Antibody Fv design against a nucleotidyltransferase family protein

The target is a nucleotidyltransferase family protein from Rhodobacterales.

Target sequence: MTEGPLILIPAAGASSRMRGADKLTRPVEGVPLLGRQVAQALGTGWPVLVTLPPDRPARTALVLRLMATAGGRLRSETLADANEGLSRSLRAGALAALEADRDLLVMLPDMPGIETADLQRLVAARTPGILICRATAEDGTPGHPVLFAHDLLPEFAHLYGDHGAAAVVRAHREELTEVPLEGRRACEDLDSPEDWEAFLSR

Starting Fv, with VH and VL each numbered sequentially: VH: EVQLLESGGGLVQPGGSLRLSCAASGFTFRPGVMMWVRQAPGKGLEWVSSIYGKGGRTFYADTVKGRFTISRDNSKNTLYLQMNSLRAEDTAVYYCARQLGLLEPGTDYWGQGTLVTVSS VL: QSALTQPASVSGSPGQSITISCTGTSSDVEEYNHFSWYQQHPGKAPKLMIYDNSKRLSGVSNRFSGSKSGNTASLTISGLQAEDEADYYCSSPAIRRLGVFGTGTKVTVL

Predicted complex (target, then binder):
């Protein structure tokens, strides 16, 4: 009866550093970046929630197409107040996970190196007494994804702005374990044309 | 109409125990944050303890940790506070309260309170 | 684990506006960002007036307004009336406690 976490993909943010283009709809090896990451999350068999801004119809259309084939495991939530920052997506994900009685796994949509097996490794690293599993690069640099135990999710009421869940992580360092992932995939996001060039040359 | 009604207060000697109950009516208990808040005579409000969900994660003020236990019985729509090793400074009116929503700060349902007096 | 500090008392004459402040300390663990305000008349339970910094609960007079600037929340009562004489408490969630109450302010209508 072990139910996996709810996977949150916070995709309500802007893509301003890509010269006005929406990086989450830009193809990586023929597949839009957001679609690639949703597919990796769905590969776990766990439920997936994608948060969306109200004014990005291409993102919304992409997610709706993916939902048509996901068998009810993929949901989206459009956040009218998405401009409050990343904390709004985290609170939406925490609420959904609380309602479903699940842990919360936060997976950023602009980190194309994260794969289904990495998500499974975070969940497998959970042992008694551990409330947070955080991915790192091989050199120990903290990154994503991050797994939060169900018991912590009421504390997400405290979150604000673009600070993410850092305050919750700091408060629970004694209940945190780090999960090294291969290379730097836990820390590599696609924010600039240079990042895209580096990733695609591999 | 939505009501929260506390009971179980009274006079008790230092070192004694009491169990407070809070009966909810006018709504069905659902997963959500329920809490106990106390107010010593002439003093301000002090958060005591919270519980989330069907007897899940519990939280305690440092002043009561280890002595008080919060619990709930969803089938009876009842919240409890077991108070052990009572001290004179635990003398207060104890309110049962419910948060607006799971992650929505703000407490919109309050009981009328039950008085606990710890005195020899 | 810092308290929310309020003035002990504030007074005003009928028709005036008064403001009650609520100041917390910030830290990596405790950030006060979602303030609520409660009114408590003698012998009565607290009543929620304002939540999430500035939102009025249904049925609360528009004479009551809330705001937040940095780590300080404010409750303003305009058009002060005799029935506004009460104790007022701010509150905000905190990590690991899910609630912190301010020290309380007694409002006196002269």
């Amino acid at each position: 009866m072990t139910e996996g976490p709810l996977i949150l993909i916070p995709a309500a943010g802007a893509s301003s550093r890509m010269r006005g283009a929406d990086k989450l709809t830009r193809p990586v090896e023929g597949v839009p970046l957001l679609g690639r990451q949703v597919a990796q999350a769905l590969g776990t068999g766990w439920p997936v929630l994608v948060t969306l801004p109200p004014d990005r119809p291409a993102r919304t259309a992409l997610v709706l197409r993916l939902m048509a084939t996901a068998g009810g495991r993929l949901r989206s939530e459009t956040l009218a107040d998405a401009n409050e920052g990343l904390s709004r997506s985290l609170r939406a994900g925490a609420l959904a996970a609380l309602e479903a009685d699940r842990d919360l796994l936060v997976m950023l949509p602009d980190m194309p190196g994260i794969e289904t097996a990495d998500l499974q490794r975070l969940v497998a690293a959970r042992t008694p007494g551990i409330l947070i599993c955080r991915a790192t690069a091989e050199d120990g640099t903290p990154g994503h994804p991050v797994l939060f135990a169900h018991d912590l999710l009421p504390e997400f009421a405290h979150l604000y702005g673009d600070h993410g869940a850092a305050a919750v992580v700091r408060a629970h360092r004694e209940e945190l374990t780090e999960v090294p992932l291969e290379g730097r995939r836990a820390c590599e996001d696609l924010d600039s044309p240079e990042d895209w060039e580096a990733f695609l040359s591999r | 109409e939505v009501q929260l009604l506390e009971s179980g207060g009274g006079l008790v000697q230092p070192g004694g125990s009491l169990r407070l109950s809070c009966a909810a009516s006018g709504f069905t208990f659902r997963p959500g944050v329920m809490m106990w808040v106390r107010q010593a005579p002439g003093k301000g409000l002090e958060w005591v303890s919270s519980i989330y969900g069907k007897g899940g994660r519990t939280f305690y003020a440092d002043t009561v940790k280890g002595r008080f236990t919060i619990s709930r019985d969803n089938s009876k729509n009842t919240l409890y506070l077991q108070m052990n090793s009572l001290r004179a400074e635990d003398t207060a009116v104890y309110y049962c309260a419910r948060q607006l929503g799971l992650l929505e700060p703000g407490t919109d349902y309050w009981g009328q309170g039950t008085l606990v007096t710890v005195s020899s | 684990q810092s308290a929310l500090t309020q003035p002990a008392s504030v007074s005003g004459s009928p028709g005036q506006s008064i403001t009650i402040s609520c100041t917390g300390t910030s830290s990596d663990v405790e950030e006060y960002n979602h303030f609520s305000w409660y009114q408590q008349h003698p012998g009565k339970a607290p009543k929620l007036m304002i939540y999430d910094n500035s939102k009025r609960l249904s049925g609360v007079s528009n004479r009551f307004s809330g705001s937040k600037s940095g780590n300080t929340a404010s409750l303003t009562i305009s058009g002060l009336q005799a029935e506004d004489e009460a104790d007022y408490y701010c509150s905000s969630p905190a990590i690991r406690r899910l609630g912190v109450f301010g020290t309380g302010t007694k409002v006196t209508v002269l």

All structures and binding effects here are model predictions, and experiments might show something different.

1. The first candidate combined VL D28Y and R96S. In CDR-L1, D28 had formed a salt bridge with target R170, while R96 in CDR-L3 lay against target H172 and hydrogen-bonded to it and to the A171 backbone. The modelled interface deteriorated, and the starting design remained the running best. The Fv could not be placed reliably. Losing the charge pair or the long reach of arginine could each have contributed.

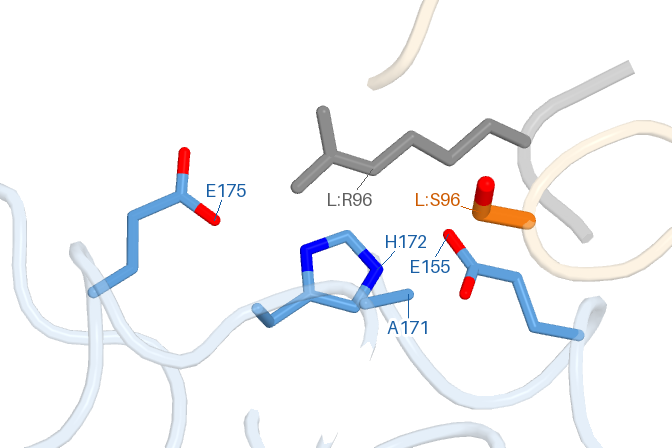
VL R96S beside target E155, A171, H172 and E175, with the old side chain in gray, the new one in orange and target residues in blue. In every panel, a dashed line is a polar contact in that particular model; the text counts only contacts that most of the models share.

2. VH L103Y and P105N both altered CDR-H3. L103 had rested on a largely nonpolar helical patch formed by target R91, A94, L95, L98, P154 and A157, whereas P105 had no steady contact. With this pair the modelled interface deteriorated, and neither mutation was kept. No dependable pose emerged. Tyrosine may have been too bulky for the patch, or removing proline may have loosened the loop.

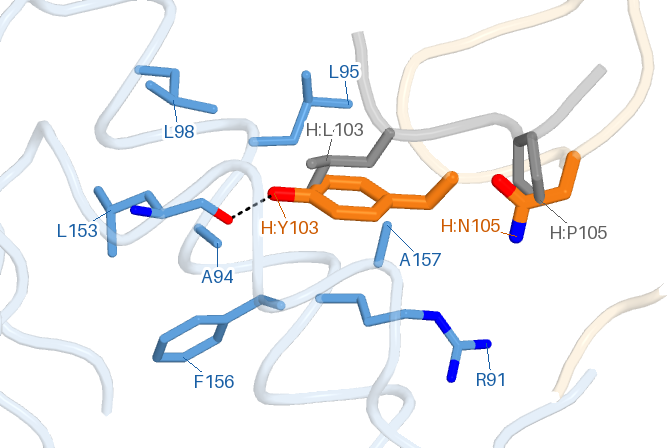
VH L103Y and P105N, with target R91, A94, L95, L98 and A157.

3. VH R57L replaced a CDR-H2 arginine that had packed against target D151 and paired with E155. The modelled interface improved, making this the running best. Leucine kept the contact with D151 and added target L152. Elsewhere, VL E30 gained a salt bridge to target R170, and the VL R96 backbone hydrogen-bonded to target E155. Despite the acidic neighbours, nonpolar packing apparently served this position better than a salt bridge.

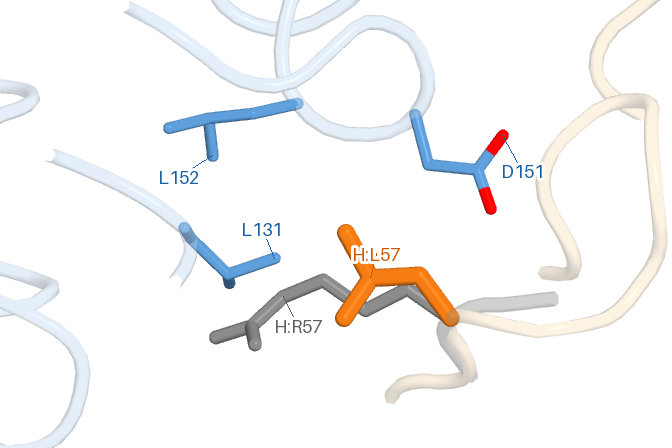
VH R57L near target L131, D151 and L152, with the old binder laid onto the new pose.

4. Next came VH L102D with L103M. Both leucines had touched target L95 and L98, with L103 covering the wider helical patch. The modelled interface deteriorated sharply, and the pair was dropped. The prediction gave no trustworthy pose. Placing a carboxylate against leucines is usually costly, so aspartate was the likelier culprit, though methionine could not be cleared.

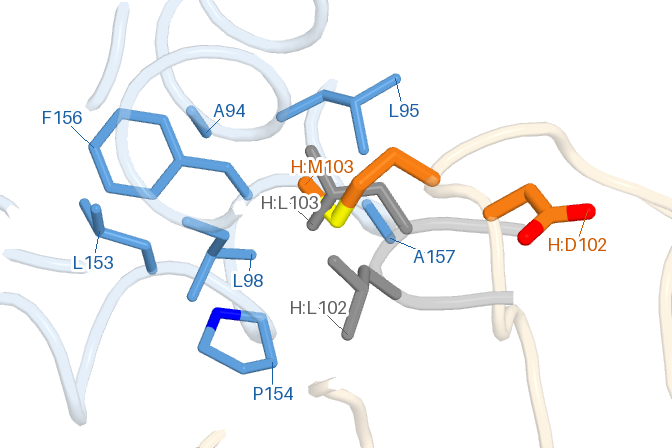
VH L102D and L103M, with target A94, L95, L98, P154 and A157.

5. VH Y52R was paired with VH L102Q. Y52, in CDR-H2, had packed on target P154 and E155 and hydrogen-bonded to the latter, while L102 lay against target L95 and L98. A large deterioration of the modelled interface followed, leaving the running best unchanged. The binding pose was uncertain. Both mutations put polar groups where a ring or aliphatic chain had packed, which probably outweighed any attraction between arginine and target E155.

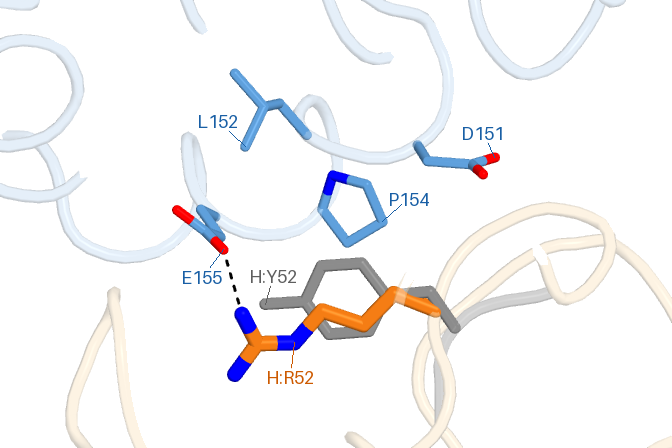
VH Y52R beside target D151, L152, P154 and E155.

6. This candidate carried VH Y52F and L103P, changing the tyrosine bonded to target E155 and the leucine on the helical patch. The modelled interface deteriorated severely, and both were discarded. There was no credible pose to inspect. Phenylalanine lacks the hydrogen-bonding hydroxyl, and proline shortens the side chain while constraining the backbone, so either could have mattered.

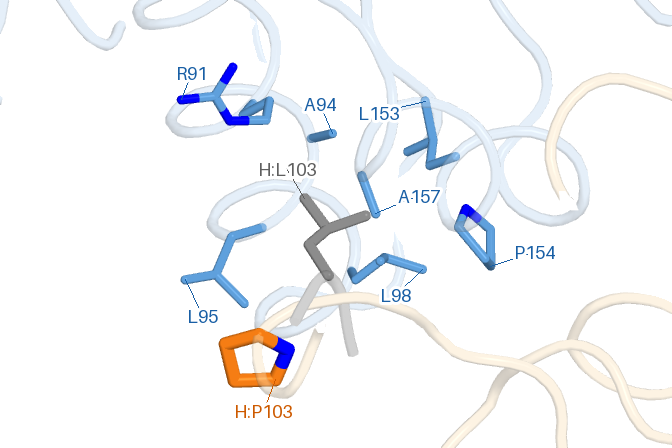
VH L103P, with target R91, A94, L95, L98, P154 and A157.

7. VL H34Y enlarged a CDR-L1 ring that had packed on target H158 and hydrogen-bonded to the L159 backbone. The modelled interface was essentially unchanged, so the running best stood. Tyrosine preserved the backbone bond and both packed against and hydrogen-bonded to target R91. However, VL E30 lost its salt bridge to target R170 and VL I95 lost contact with target A167, so gains and losses may have cancelled.

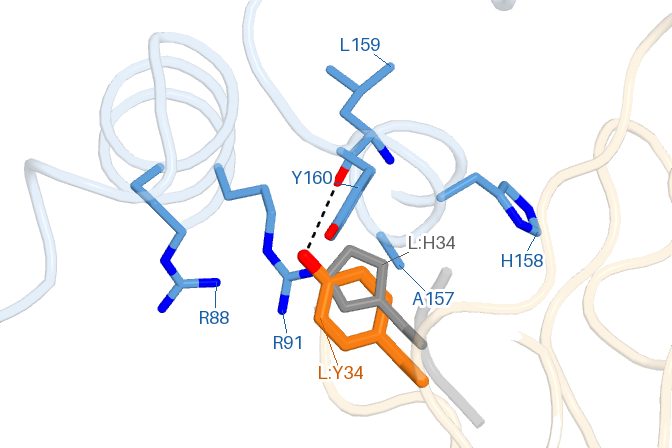
VL H34Y among target R88, R91, H158, L159 and Y160.

8. VH Y52F and L103Y were then tried together. Y52 had lain on target P154 and E155, and L103 on the patch around target L95 and L98. Here the modelled interface deteriorated, and nothing was carried forward. The Fv found no reliable position. Both candidates containing L103Y had now fared poorly, consistent with a badly fitting ring, but each also carried another mutation.

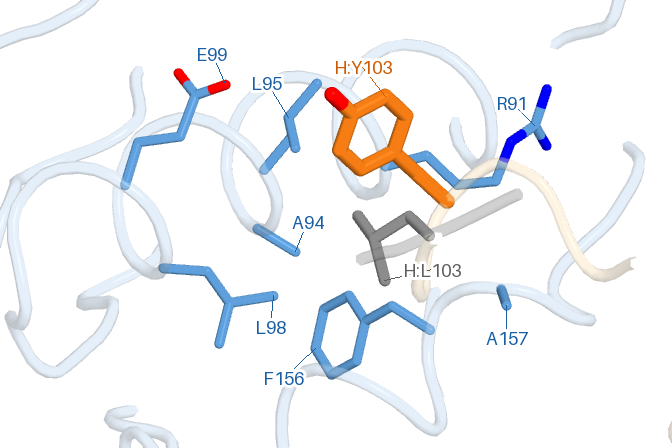
VH L103Y near target R91, A94, L95, L98 and E99, with the variant laid onto the earlier design's pose.

9. VH L103F was combined with VL N33M. The leucine had occupied the helical patch, and N33 in CDR-L1 had packed against target Y160. The result was a steep deterioration of the modelled interface, and the candidate was set aside. Its pose could not be trusted. Hydrophobicity alone may not suffice at VH 103, where leucine's branched shape could matter, although the loss of VL N33 might equally have been responsible.

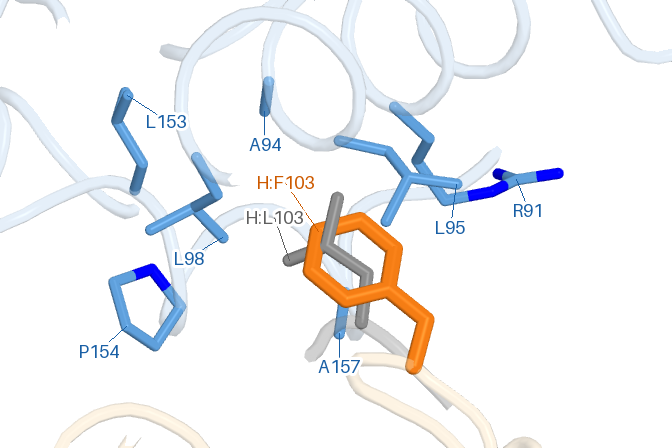
VH L103F, with target R91, A94, L95, L98, P154 and A157.

10. VH G53L came with VL H34Y. The CDR-H2 glycine had made no steady contact, and the histidine had engaged target H158 and the L159 backbone. Together they improved the modelled interface, and both entered the running best. VH L53 packed on target H150, D151 and P154, and VL Y34 retained the histidine's contacts, though VL R96 lost a salt bridge to target E175. Since H34Y alone had been neutral, the gain probably came from leucine filling unused space, perhaps in concert with the tyrosine.

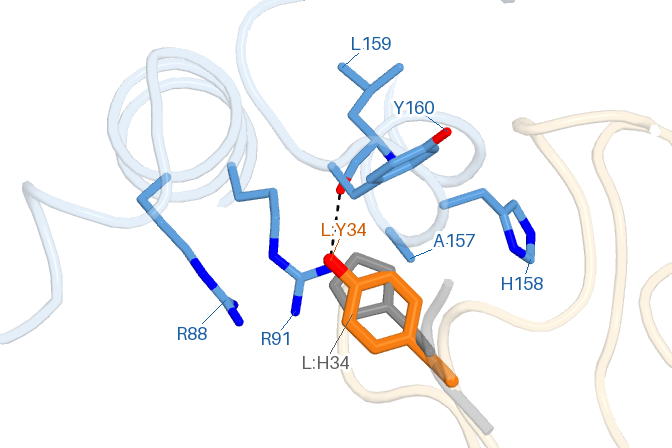
VL H34Y, with target R88, R91, H158, L159 and Y160.

11. VH P31K changed a CDR-H1 proline that had no consistent target contact. The modelled interface improved, and lysine joined the running best. It hydrogen-bonded to the target E99 backbone and formed a salt bridge with D101. VH R30 also paired with target D101, while VH K54 gave up that partner and packed on target D151. VL Y34 additionally packed on target L159. A long, positive side chain seemed well suited to this acidic stretch.

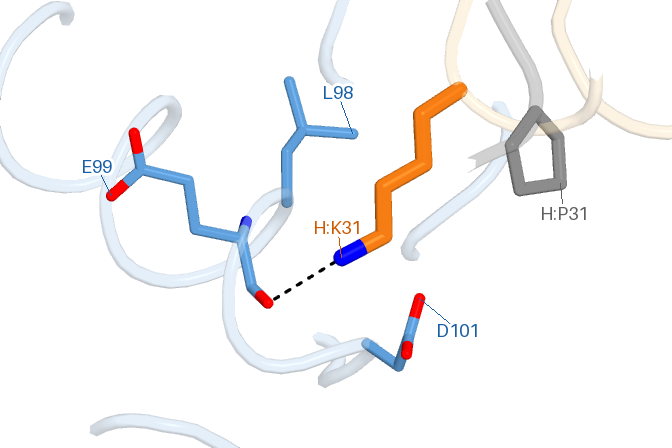
VH P31K beside target L98, E99 and D101.

12. VL I95Y replaced a CDR-L3 isoleucine nestled among target E155, H158, A167 and V168. This mutation made the modelled interface deteriorate markedly and was not retained. Tyrosine packed only on target A171, and the VL P93 backbone lost its hydrogen bond to target H158, although VL R96 gained one to the target A171 backbone. The ring was probably too large for the space that isoleucine had filled.

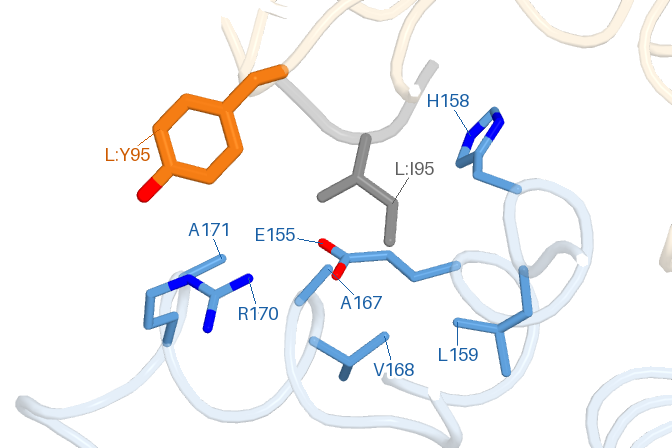
VL I95Y, with target E155, H158, A167, V168 and A171.

13. VH Y52V removed the ring that had covered target P154 and E155. The modelled interface deteriorated greatly, so tyrosine stayed. Valine reached only P154, and packing was also lost between VH K54 and target D151, VH L57 and target L131, and VL Y34 and target L159. New contacts from VH F59 and VL R96 did not compensate. Tyrosine's size and shape therefore appeared to support the surrounding interface as well.

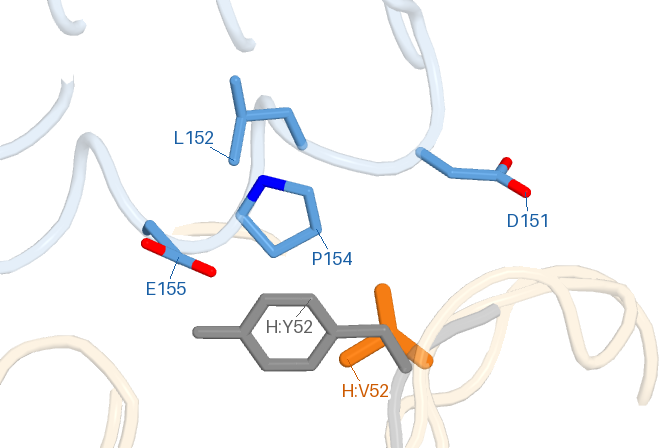
VH Y52V beside target D151, L152, P154 and E155.

14. VL V29D and L98A altered CDR-L1 and CDR-L3. V29 had no steady contact, and VL L98 had only grazed target H158. An improvement in the modelled interface made this the running best. Neither new residue held a steady contact. Instead, VH L102 gained packing on target R91, VH L103 reached target E99, and the VL R96 backbone bonded to target E155. Meanwhile VL E30 lost its salt bridge to target R170, and VL Y34 its hydrogen bond to target R91. The effect was presumably indirect, and the contacts did not reveal its cause.

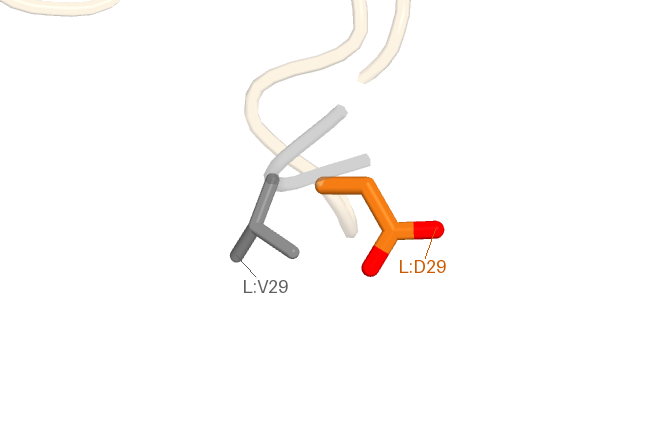
VL V29D, with no target residue close enough to be drawn.

15. VH F59M in CDR-H2 was paired with VL A94D in CDR-L3. The old residues had merely brushed target E155 and H158, respectively. The modelled interface deteriorated heavily, and neither was adopted. Methionine skimmed target E155 and H172, while aspartate made no steady contact. The VH G55 and G56 backbones bonded to target D151 and VH L53 packed on target H150. However, VH L53 lost its backbone bond to D151, VH L57 its packing there, and VH L102 its contact with target R91. The old residues may have supported loop shape, but their roles could not be separated.

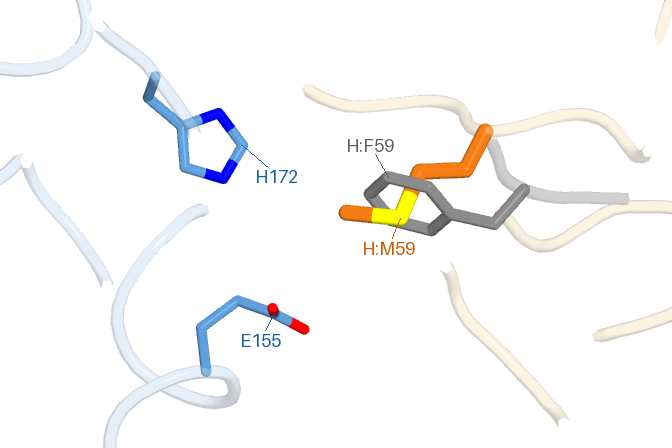
VH F59M near target E155 and H172.

Candidate 14 was the best overall, with a confidently modelled interface predicted to be far better than the starting one. It carried VH P31K, G53L and R57L, and VL V29D, H34Y and L98A.

Final Fv: VH: EVQLLESGGGLVQPGGSLRLSCAASGFTFRKGVMMWVRQAPGKGLEWVSSIYLKGGLTFYADTVKGRFTISRDNSKNTLYLQMNSLRAEDTAVYYCARQLGLLEPGTDYWGQGTLVTVSS VL: QSALTQPASVSGSPGQSITISCTGTSSDDEEYNYFSWYQQHPGKAPKLMIYDNSKRLSGVSNRFSGSKSGNTASLTISGLQAEDEADYYCSSPAIRRAGVFGTGTKVTVL

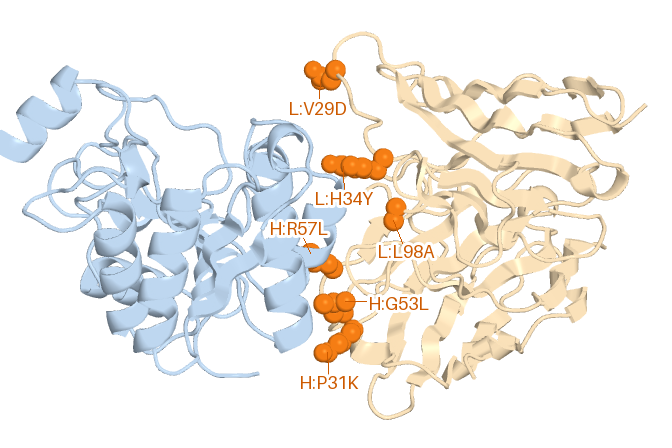
The final complex, with the target in pale blue, the binder in pale orange and side chains that differ from the start as orange spheres.

For this target, the predictions favor close packing along the helical stretch from D151 to H158. That means tyrosine at VH 52 over target P154 and E155, leucines at VH 53 and 57 around target D151, and a compact isoleucine at VL 95 between target H158 and V168. They also favor keeping leucines at VH 102 and 103 against the nonpolar patch around target L95 and L98, although neither was mutated alone.

Polar contacts complete the modelled interface. Basic residues at VH 30 and 31 suit target D101 and the E99 backbone, histidine or tyrosine at VL 34 bonds to the target L159 backbone, and VL R96 reaches the target A171 backbone. The predictions argue most directly against shrinking VH 52 or putting a large ring at VL 95. More tentatively, they discourage polar residues at VH 102, replacing VH L103, and assuming that lightly contacting positions such as VH 59 and VL 94 are free to change.